The target is a DUF2442 domain-containing protein from Pseudomonadota.

Target sequence: MFPDVIAVETLPDYCLLLTFANNEQKRFDMKPYLHATVFQPLKDPNIFNRAHVDYGTVAWSDDIDIAPETLYSLSV

Starting nanobody, numbered sequentially along the chain: QVQLVESGGALVQPGGSLRLSCAASGFTFRIRYMRWYRQAPGKEREWVAGMDNVLDYTSYEDSVKGRFTISRDDARNTVYLQMNSLKPEDTAVYYCNVFRRKQYWGQGTQVTVSS

Predicted structure:
């Protein structure tokens, strides 16, 4: 069972610091995924820095989010 | 207007297999994230498997890894859960879920694994 994201902080170089409901803190590197069409706007730091928690995951806008199970599984 | 309809739930013996389907209709947006959840009697609903169509990534709850496979048919807006090596503890109502800014739920399909 994966926990919800309860906090997110942006780090340099398109990384996210994630805090999960089970109190784990993990880092997620967004760079490998910026080529996906939905994530290409995140290359602009002003958009990337809008990362926030929504529905137990990270969203940047109404149109840009990521699955919480993907974040948990691929974070280190 | 939006609908998620699960089907394929049945009574099956331990060690058996079952394929669940979830048909999505009425959505005005491209579906990116689809999941299966299940709820056993007296327990909370738990996540089982996820399909991330943006990254082409599938993920599974530890107790079903290697036994369950999530897949999709884009032409039919349908996601599947192939369940092999079924155990009594897999007995639950299985729910399809679409995630886009909020969660959308189906009505569920009953899977019973019993001798």
């Amino acid at each position: 069972m994966f926990p919800d994201v309860i906090a997110v902080e942006t780090l340099p170089d398109y990384c996210l610091l994630l805090t999960f409901a089970n109190n784990e803190q993990k880092r997620f590197d967004m760079k490998p995924y910026l080529h996906a069409t939905v994530f290409q706007p995140l290359k602009d730091p002003n958009i990337f820095n809008r990362a926030h928690v929504d529905y137990g995951t990270v969203a940047w806008s109404d149109d840009i989010d990521i699955a919480p199970e993907t974040l948990y599984s691929l974070s280190v | 207007q939006v609908q998620l309809v699960e089907s394929g739930g049945a009574l099956v013996q331990p060690g058996g297999s079952l394929r669940l389907s979830c048909a999505a209709s009425g959505f005005t947006f491209r579906i990116r994230y689809m999941r299966w959840y299940r709820q056993a009697p007296g327990k909370e609903r738990e996540w089982v498997a996820g399909m991330d169509n943006v990254l082409d990534y599938t993920s599974y709850e530890d107790s079903v890894k290697g036994r369950f496979t999530i897949s999709r048919d884009d032409a039919r807006n349908t996601v599947y859960l192939q369940m092999n090596s079924l155990k009594p503890e897999d007995t639950a109502v299985y729910y399809c879920n679409v995630f886009r800014r909020k969660q959308y739920w189906g009505q569920g399909t009953q899977v019973t694994v019993s001798s």

All structures and outcomes here are computed rather than measured.

Would I regret ordering the binder swap Arg32→Gly?

Result: Probably; predicted binding gets worse. Arg32, in CDR1, rests against target Val38 and hydrogen-bonds to the backbone of target Asp63. Glycine has no side chain and keeps neither contact.

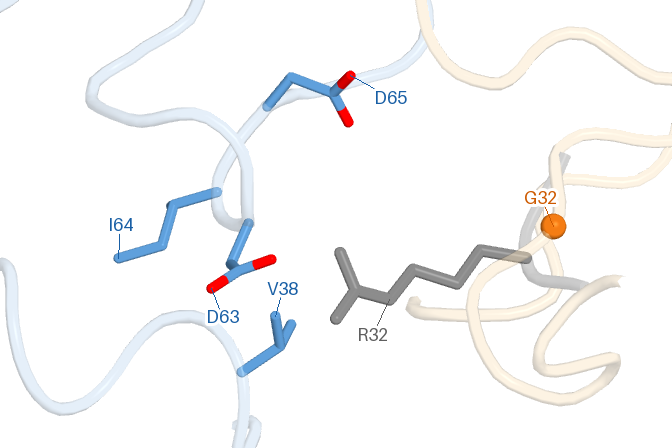
Arg32→Gly, with the old side chain gray, the new residue orange, and target Val38, Asp63 and Asp65 blue. Only one of the repeated predictions is pictured each time, with dashes for its possible hydrogen bonds; only those that persist from model to model count as bonds in the text.

Does Tyr33→Val make the binder stick better?

Result: No, modelled binding weakens. Binder Tyr33 lies along target Asp65, Ile66 and Ala67 and hydrogen-bonds to the Asp65 backbone. The shorter valine reaches only Ala67.

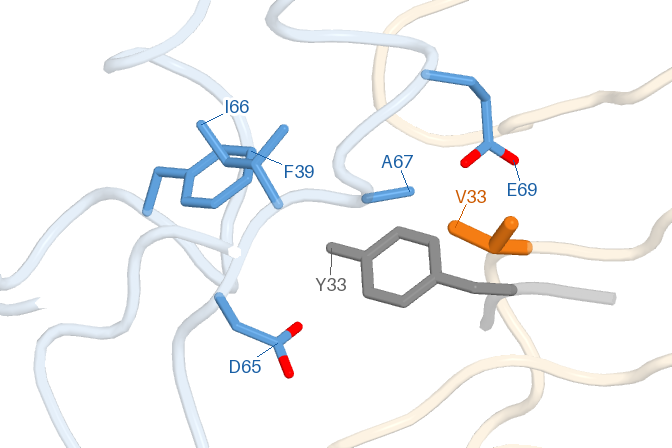
Tyr33→Val beside target Asp65, Ile66 and Ala67.

Is the Ser59→Tyr variant a better binder than the running best?

Result: Yes, it is predicted to be far better, and it becomes the running best. Ser59, in CDR2, only grazes the target. Tyrosine spans Glu69, Thr70 and Ser73 on a target helix and hydrogen-bonds to Thr70, apparently filling unused space. Binder Trp47 also gains a hydrogen bond to target Glu69.

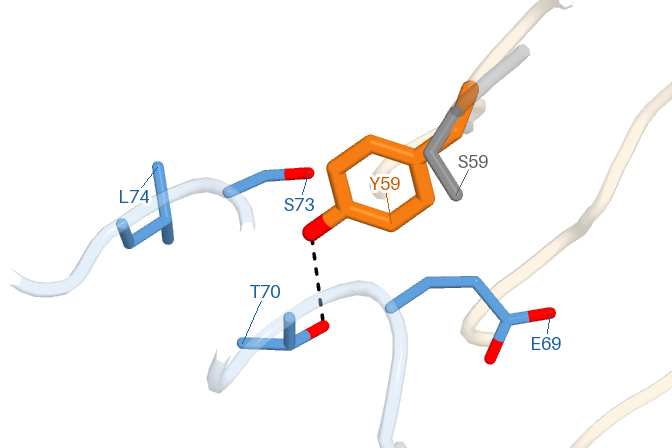
Ser59→Tyr beside target Glu69, Thr70 and Ser73.

Would I regret adding Tyr33→Ser and Gly50→Glu?

Result: Probably; predicted binding is far worse, with no reliable bound arrangement. Serine removes the binder's Tyr33 ring, and glutamate may bring negative charge near target Glu69. Either could be responsible.

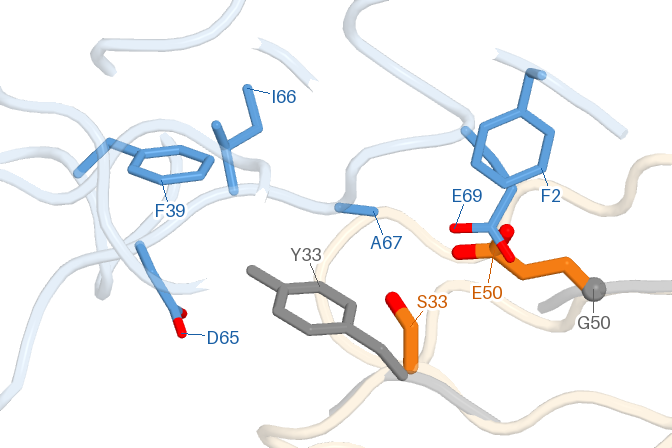
Tyr33→Ser and Gly50→Glu laid onto the earlier design's pose, near target Asp65, Ala67 and Glu69.

Does Arg100→Thr tighten the binder's hold?

Result: No, the computed hold loosens. In the running best, Arg100 hydrogen-bonds to the backbone of target Asp62, whereas threonine merely brushes target Asp65. Losing that bond with nothing gained in return may explain the drop.

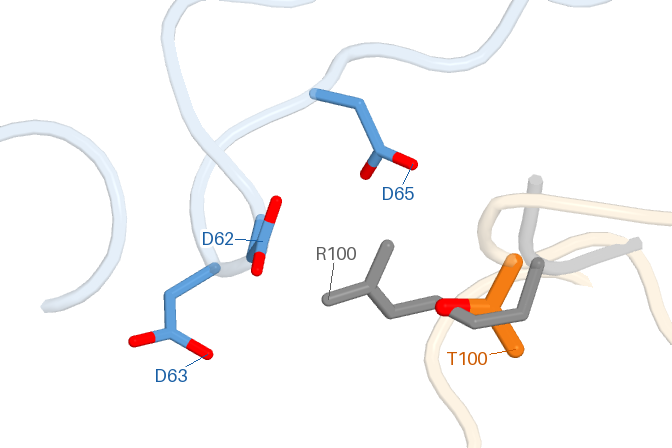
Arg100→Thr near target Asp62, Asp63 and Asp65.

Does the Arg30→Pro variant outdo the running best?

Result: No, they are predicted to be on par, so Arg30 stays. Neither residue makes lasting contact with the target, which fits the lack of effect.

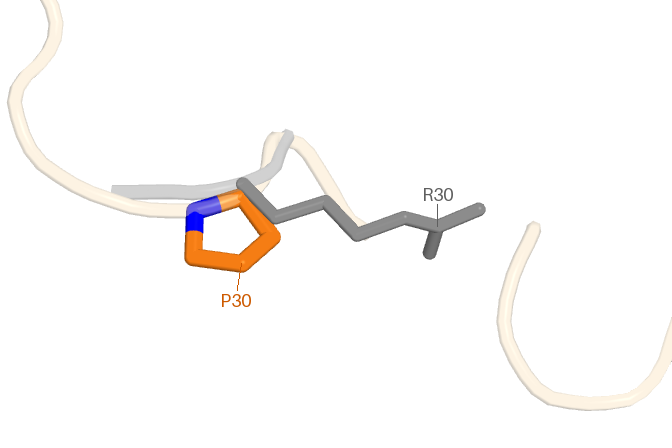
Arg30→Pro, with no target residue close enough to draw.

Are Phe99→Leu and Arg100→Leu a pair I'd be sorry to order?

Result: No, predicted binding improves, and both swaps join the running best. Leu99 keeps phenylalanine's contact with target Tyr55 and trades target Thr57 for Pro68. Leu100 gives up the bond to the backbone of target Asp62, but binder Arg101 takes it over and moves its salt bridge from Asp62 to Asp63. This CDR3 rearrangement may help, though neither swap can be credited alone.

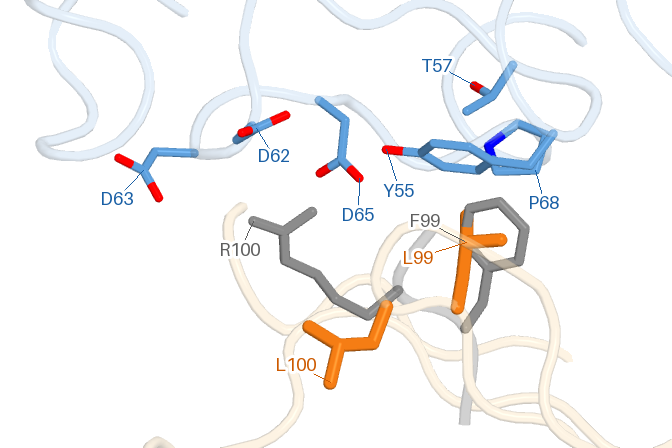
Phe99→Leu and Arg100→Leu near target Tyr55, Thr57, Asp62 and Pro68.

Do Val54→Ala and Arg101→Leu help the binder stick?

Result: No, modelled binding is much weaker. Alanine scarcely reaches target Val38 and Phe39, which valine sits against. Uncharged leucine loses arginine's bonds to target Asp62 and Asp63. Both losses may contribute.

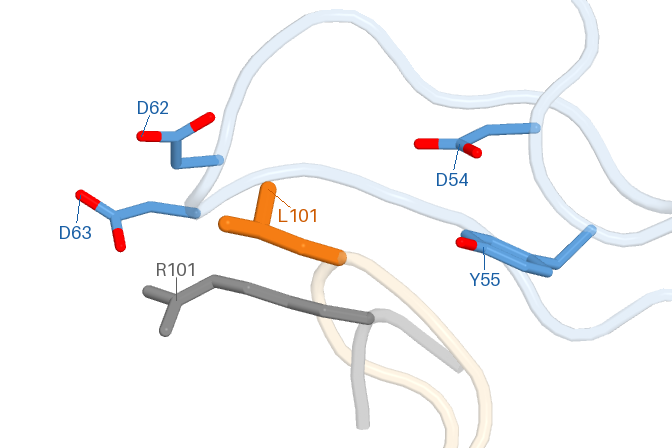
Arg101→Leu near target Tyr55, Asp62 and Asp63.

Is a variant with Leu55→Phe and Tyr57→Phe better than the running best?

Result: No, it is expected to be far poorer. Phe55 keeps leucine's contacts with target Tyr33 and Phe39 and adds Phe28, Ile66 and Thr70. Binder position 57 spreads from target Leu74 to Glu69, Thr70 and Ser73 as well. Although binder Arg32 leaves target Val38, the contacts do not readily explain so large a drop.

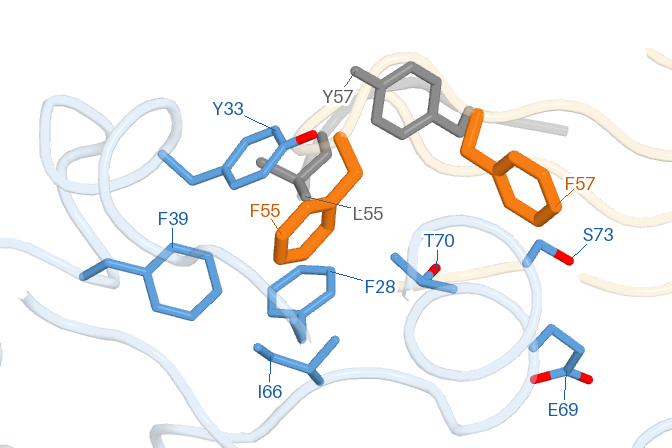
Leu55→Phe and Tyr57→Phe among target Phe28, Tyr33, Phe39 and Thr70.

Would I regret ordering Tyr33→Arg with Arg101→Glu?

Result: Probably; computed binding falls sharply, and the binder cannot be placed with confidence. It loses the Tyr33 ring, and glutamate may be repelled by target Asp62 and Asp63, the former partners of binder Arg101.

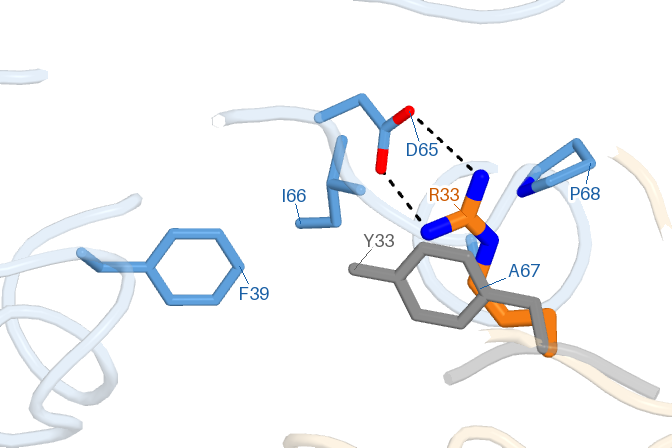
Tyr33→Arg near target Asp65, Ile66 and Ala67.

Does Arg35→Leu give the binder a firmer grip?

Result: No, the predicted grip is far weaker, and no dependable pose emerges. Arg35 forms a salt bridge with target Glu69 that leucine cannot make, suggesting that this charge pair anchors the interface.

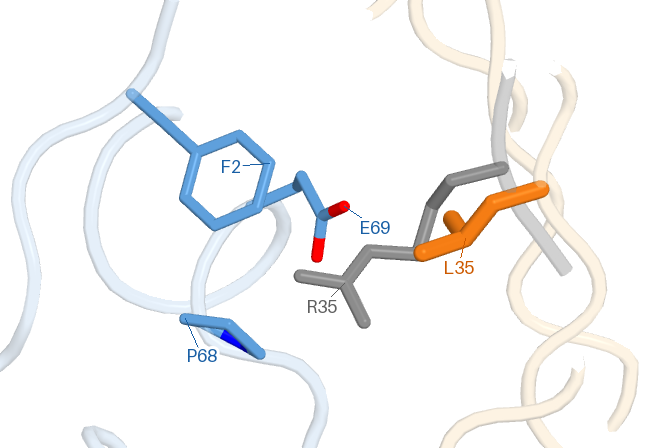
Arg35→Leu near target Phe2, Pro68 and Glu69.

Does the variant with Tyr59→Ser and Lys102→Gly beat the running best?

Result: No, it is modelled as a much poorer binder. Serine surrenders tyrosine's hold on the target helix, and binder Trp47 loses its hydrogen bond to target Glu69. Position 102 only skims target Tyr55 either way, so undoing the earlier gain at 59 is the likelier cause.

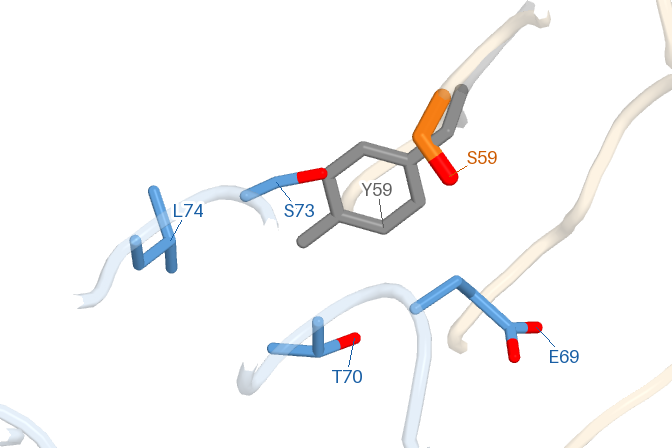
Tyr59→Ser beside target Glu69, Thr70 and Ser73.

Would Tyr33→Phe plus Lys102→Leu be an order to regret?

Result: Probably; predicted binding is far worse. Phenylalanine preserves the ring contacts but, lacking the hydroxyl, loses the bond to the backbone of target Asp65. Leu102 drops a faint contact with target Tyr55, and binder Arg101 loses its salt bridge. The hydroxyl plausibly matters, but this pair does not isolate it.

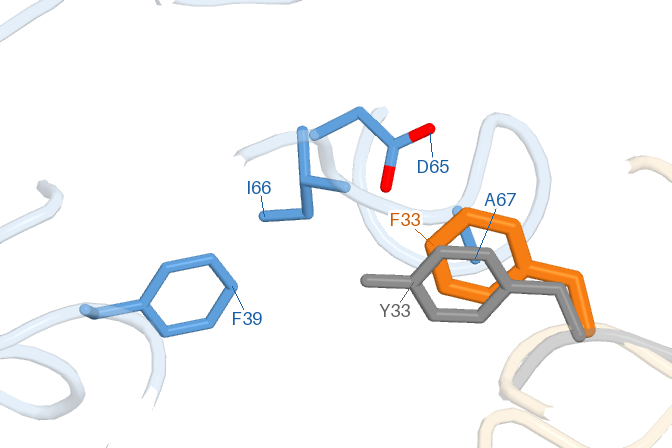
Tyr33→Phe beside target Asp65, Ile66 and Ala67.

Does the binder stick better with Val54→Thr?

Result: No, computed binding declines. The similarly shaped threonine still meets target Val38 and Phe39, but its polar hydroxyl probably suits this hydrophobic patch less well than valine's methyl group.

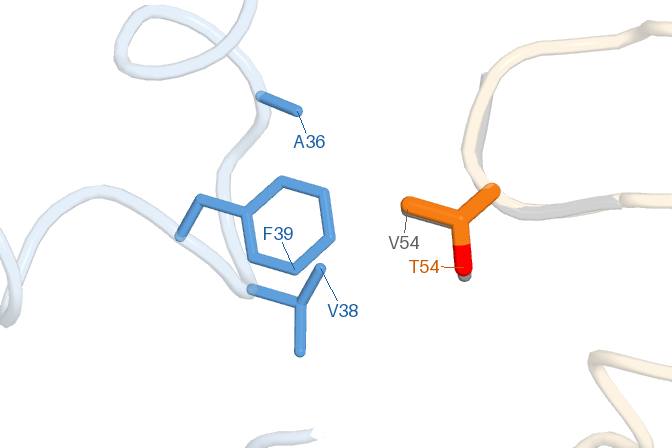
Val54→Thr beside target Ala36, Val38 and Phe39.

Is the variant with Arg35→Tyr and Tyr59→Pro an advance on the running best?

Result: No, it is predicted to bind far more weakly. Tyr35 offers target Glu69 a hydrogen bond in place of a salt bridge, while Pro59 hardly meets the target helix that tyrosine covers. Either change could be costly.

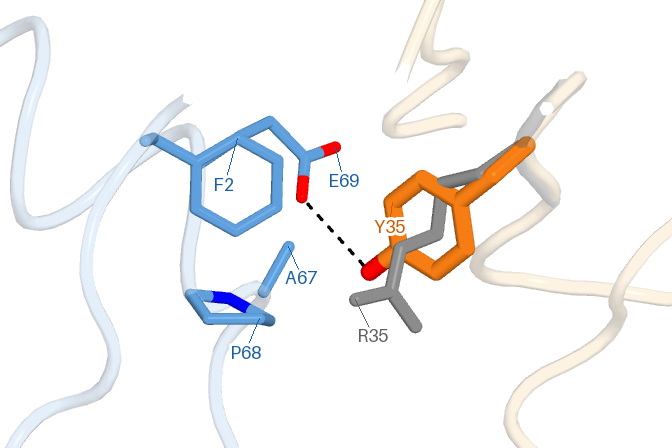
Arg35→Tyr near target Phe2, Pro68 and Glu69.

Would I be sorry to order Arg32→Trp with Lys102→Leu?

Result: Probably; modelled binding gets worse. Tryptophan keeps arginine's contact with target Val38 but not its bond to the backbone of target Asp63, and Leu102 loses its light touch on target Tyr55. The missing bond echoes Arg32→Gly, though either swap may contribute.

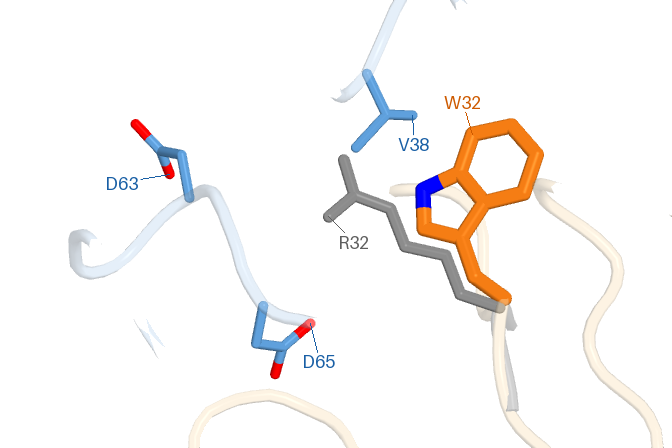
Arg32→Trp near target Val38, Asp63 and Asp65.

Do Leu99→Thr and Arg101→Val strengthen binding?

Result: No, it is expected to weaken greatly. Thr99 retains target Tyr55 but loses Pro68. Val101 touches target Asp62 and makes a backbone hydrogen bond to target Tyr55, apparently too little to offset the lost packing and arginine's lost bonds to target Asp62 and Asp63.

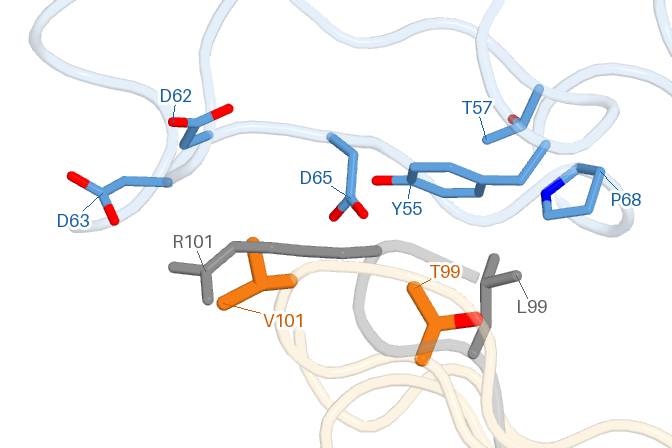
Leu99→Thr and Arg101→Val near target Tyr55, Asp62, Asp63 and Pro68.

Is the Tyr59→His variant a better binder than the running best?

Result: No, it is predicted to be poorer. Histidine hydrogen-bonds to target Ser73 instead of Thr70 and picks up target Phe2. Binder Arg32 and Tyr33 both lose their bonds to the target backbone, so the cost may come from a wider shift in the interface.

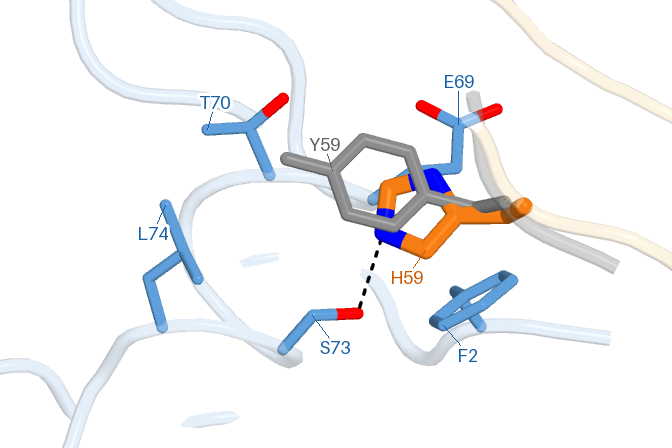
Tyr59→His near target Phe2, Glu69, Thr70 and Ser73.

The best design overall carries Ser59→Tyr, Phe99→Leu and Arg100→Leu, and is predicted to bind far better than the starting nanobody.

Final sequence: QVQLVESGGALVQPGGSLRLSCAASGFTFRIRYMRWYRQAPGKEREWVAGMDNVLDYTYYEDSVKGRFTISRDDARNTVYLQMNSLKPEDTAVYYCNVLLRKQYWGQGTQVTVSS

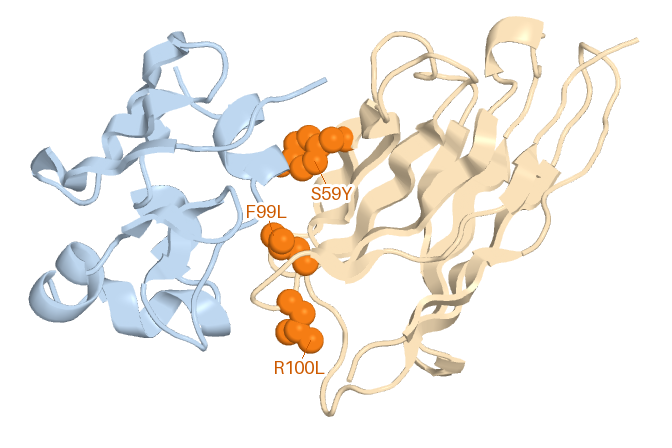
The final complex, with the target pale blue, the binder pale orange and the side chains changed from the start as orange spheres.

The predictions favor a binder that meets this target's acidic residues with positive charge: Arg35 against target Glu69, and Arg101 against target Asp62 and Asp63. They also favor Arg32 and Tyr33 on the binder, each combining packing with a hydrogen bond to the target backbone. The clearest gain comes from tyrosine at 59, which covers the target helix and bonds to its Thr70. Modestly sized hydrophobic side chains appear to suit the remaining patches: Val54 on target Val38 and Phe39, Leu55 on target Tyr33 and Phe39, and Leu99 on target Tyr55 and Pro68.

The same predictions argue against replacing the binder's tyrosines at 33 and 59 or its arginines at 32, 35 and 101, although 101 is only ever changed alongside another position. They also disfavor polar threonine at 54 and paired phenylalanines at 55 and 57, where touching more of the target comes with much weaker predicted binding.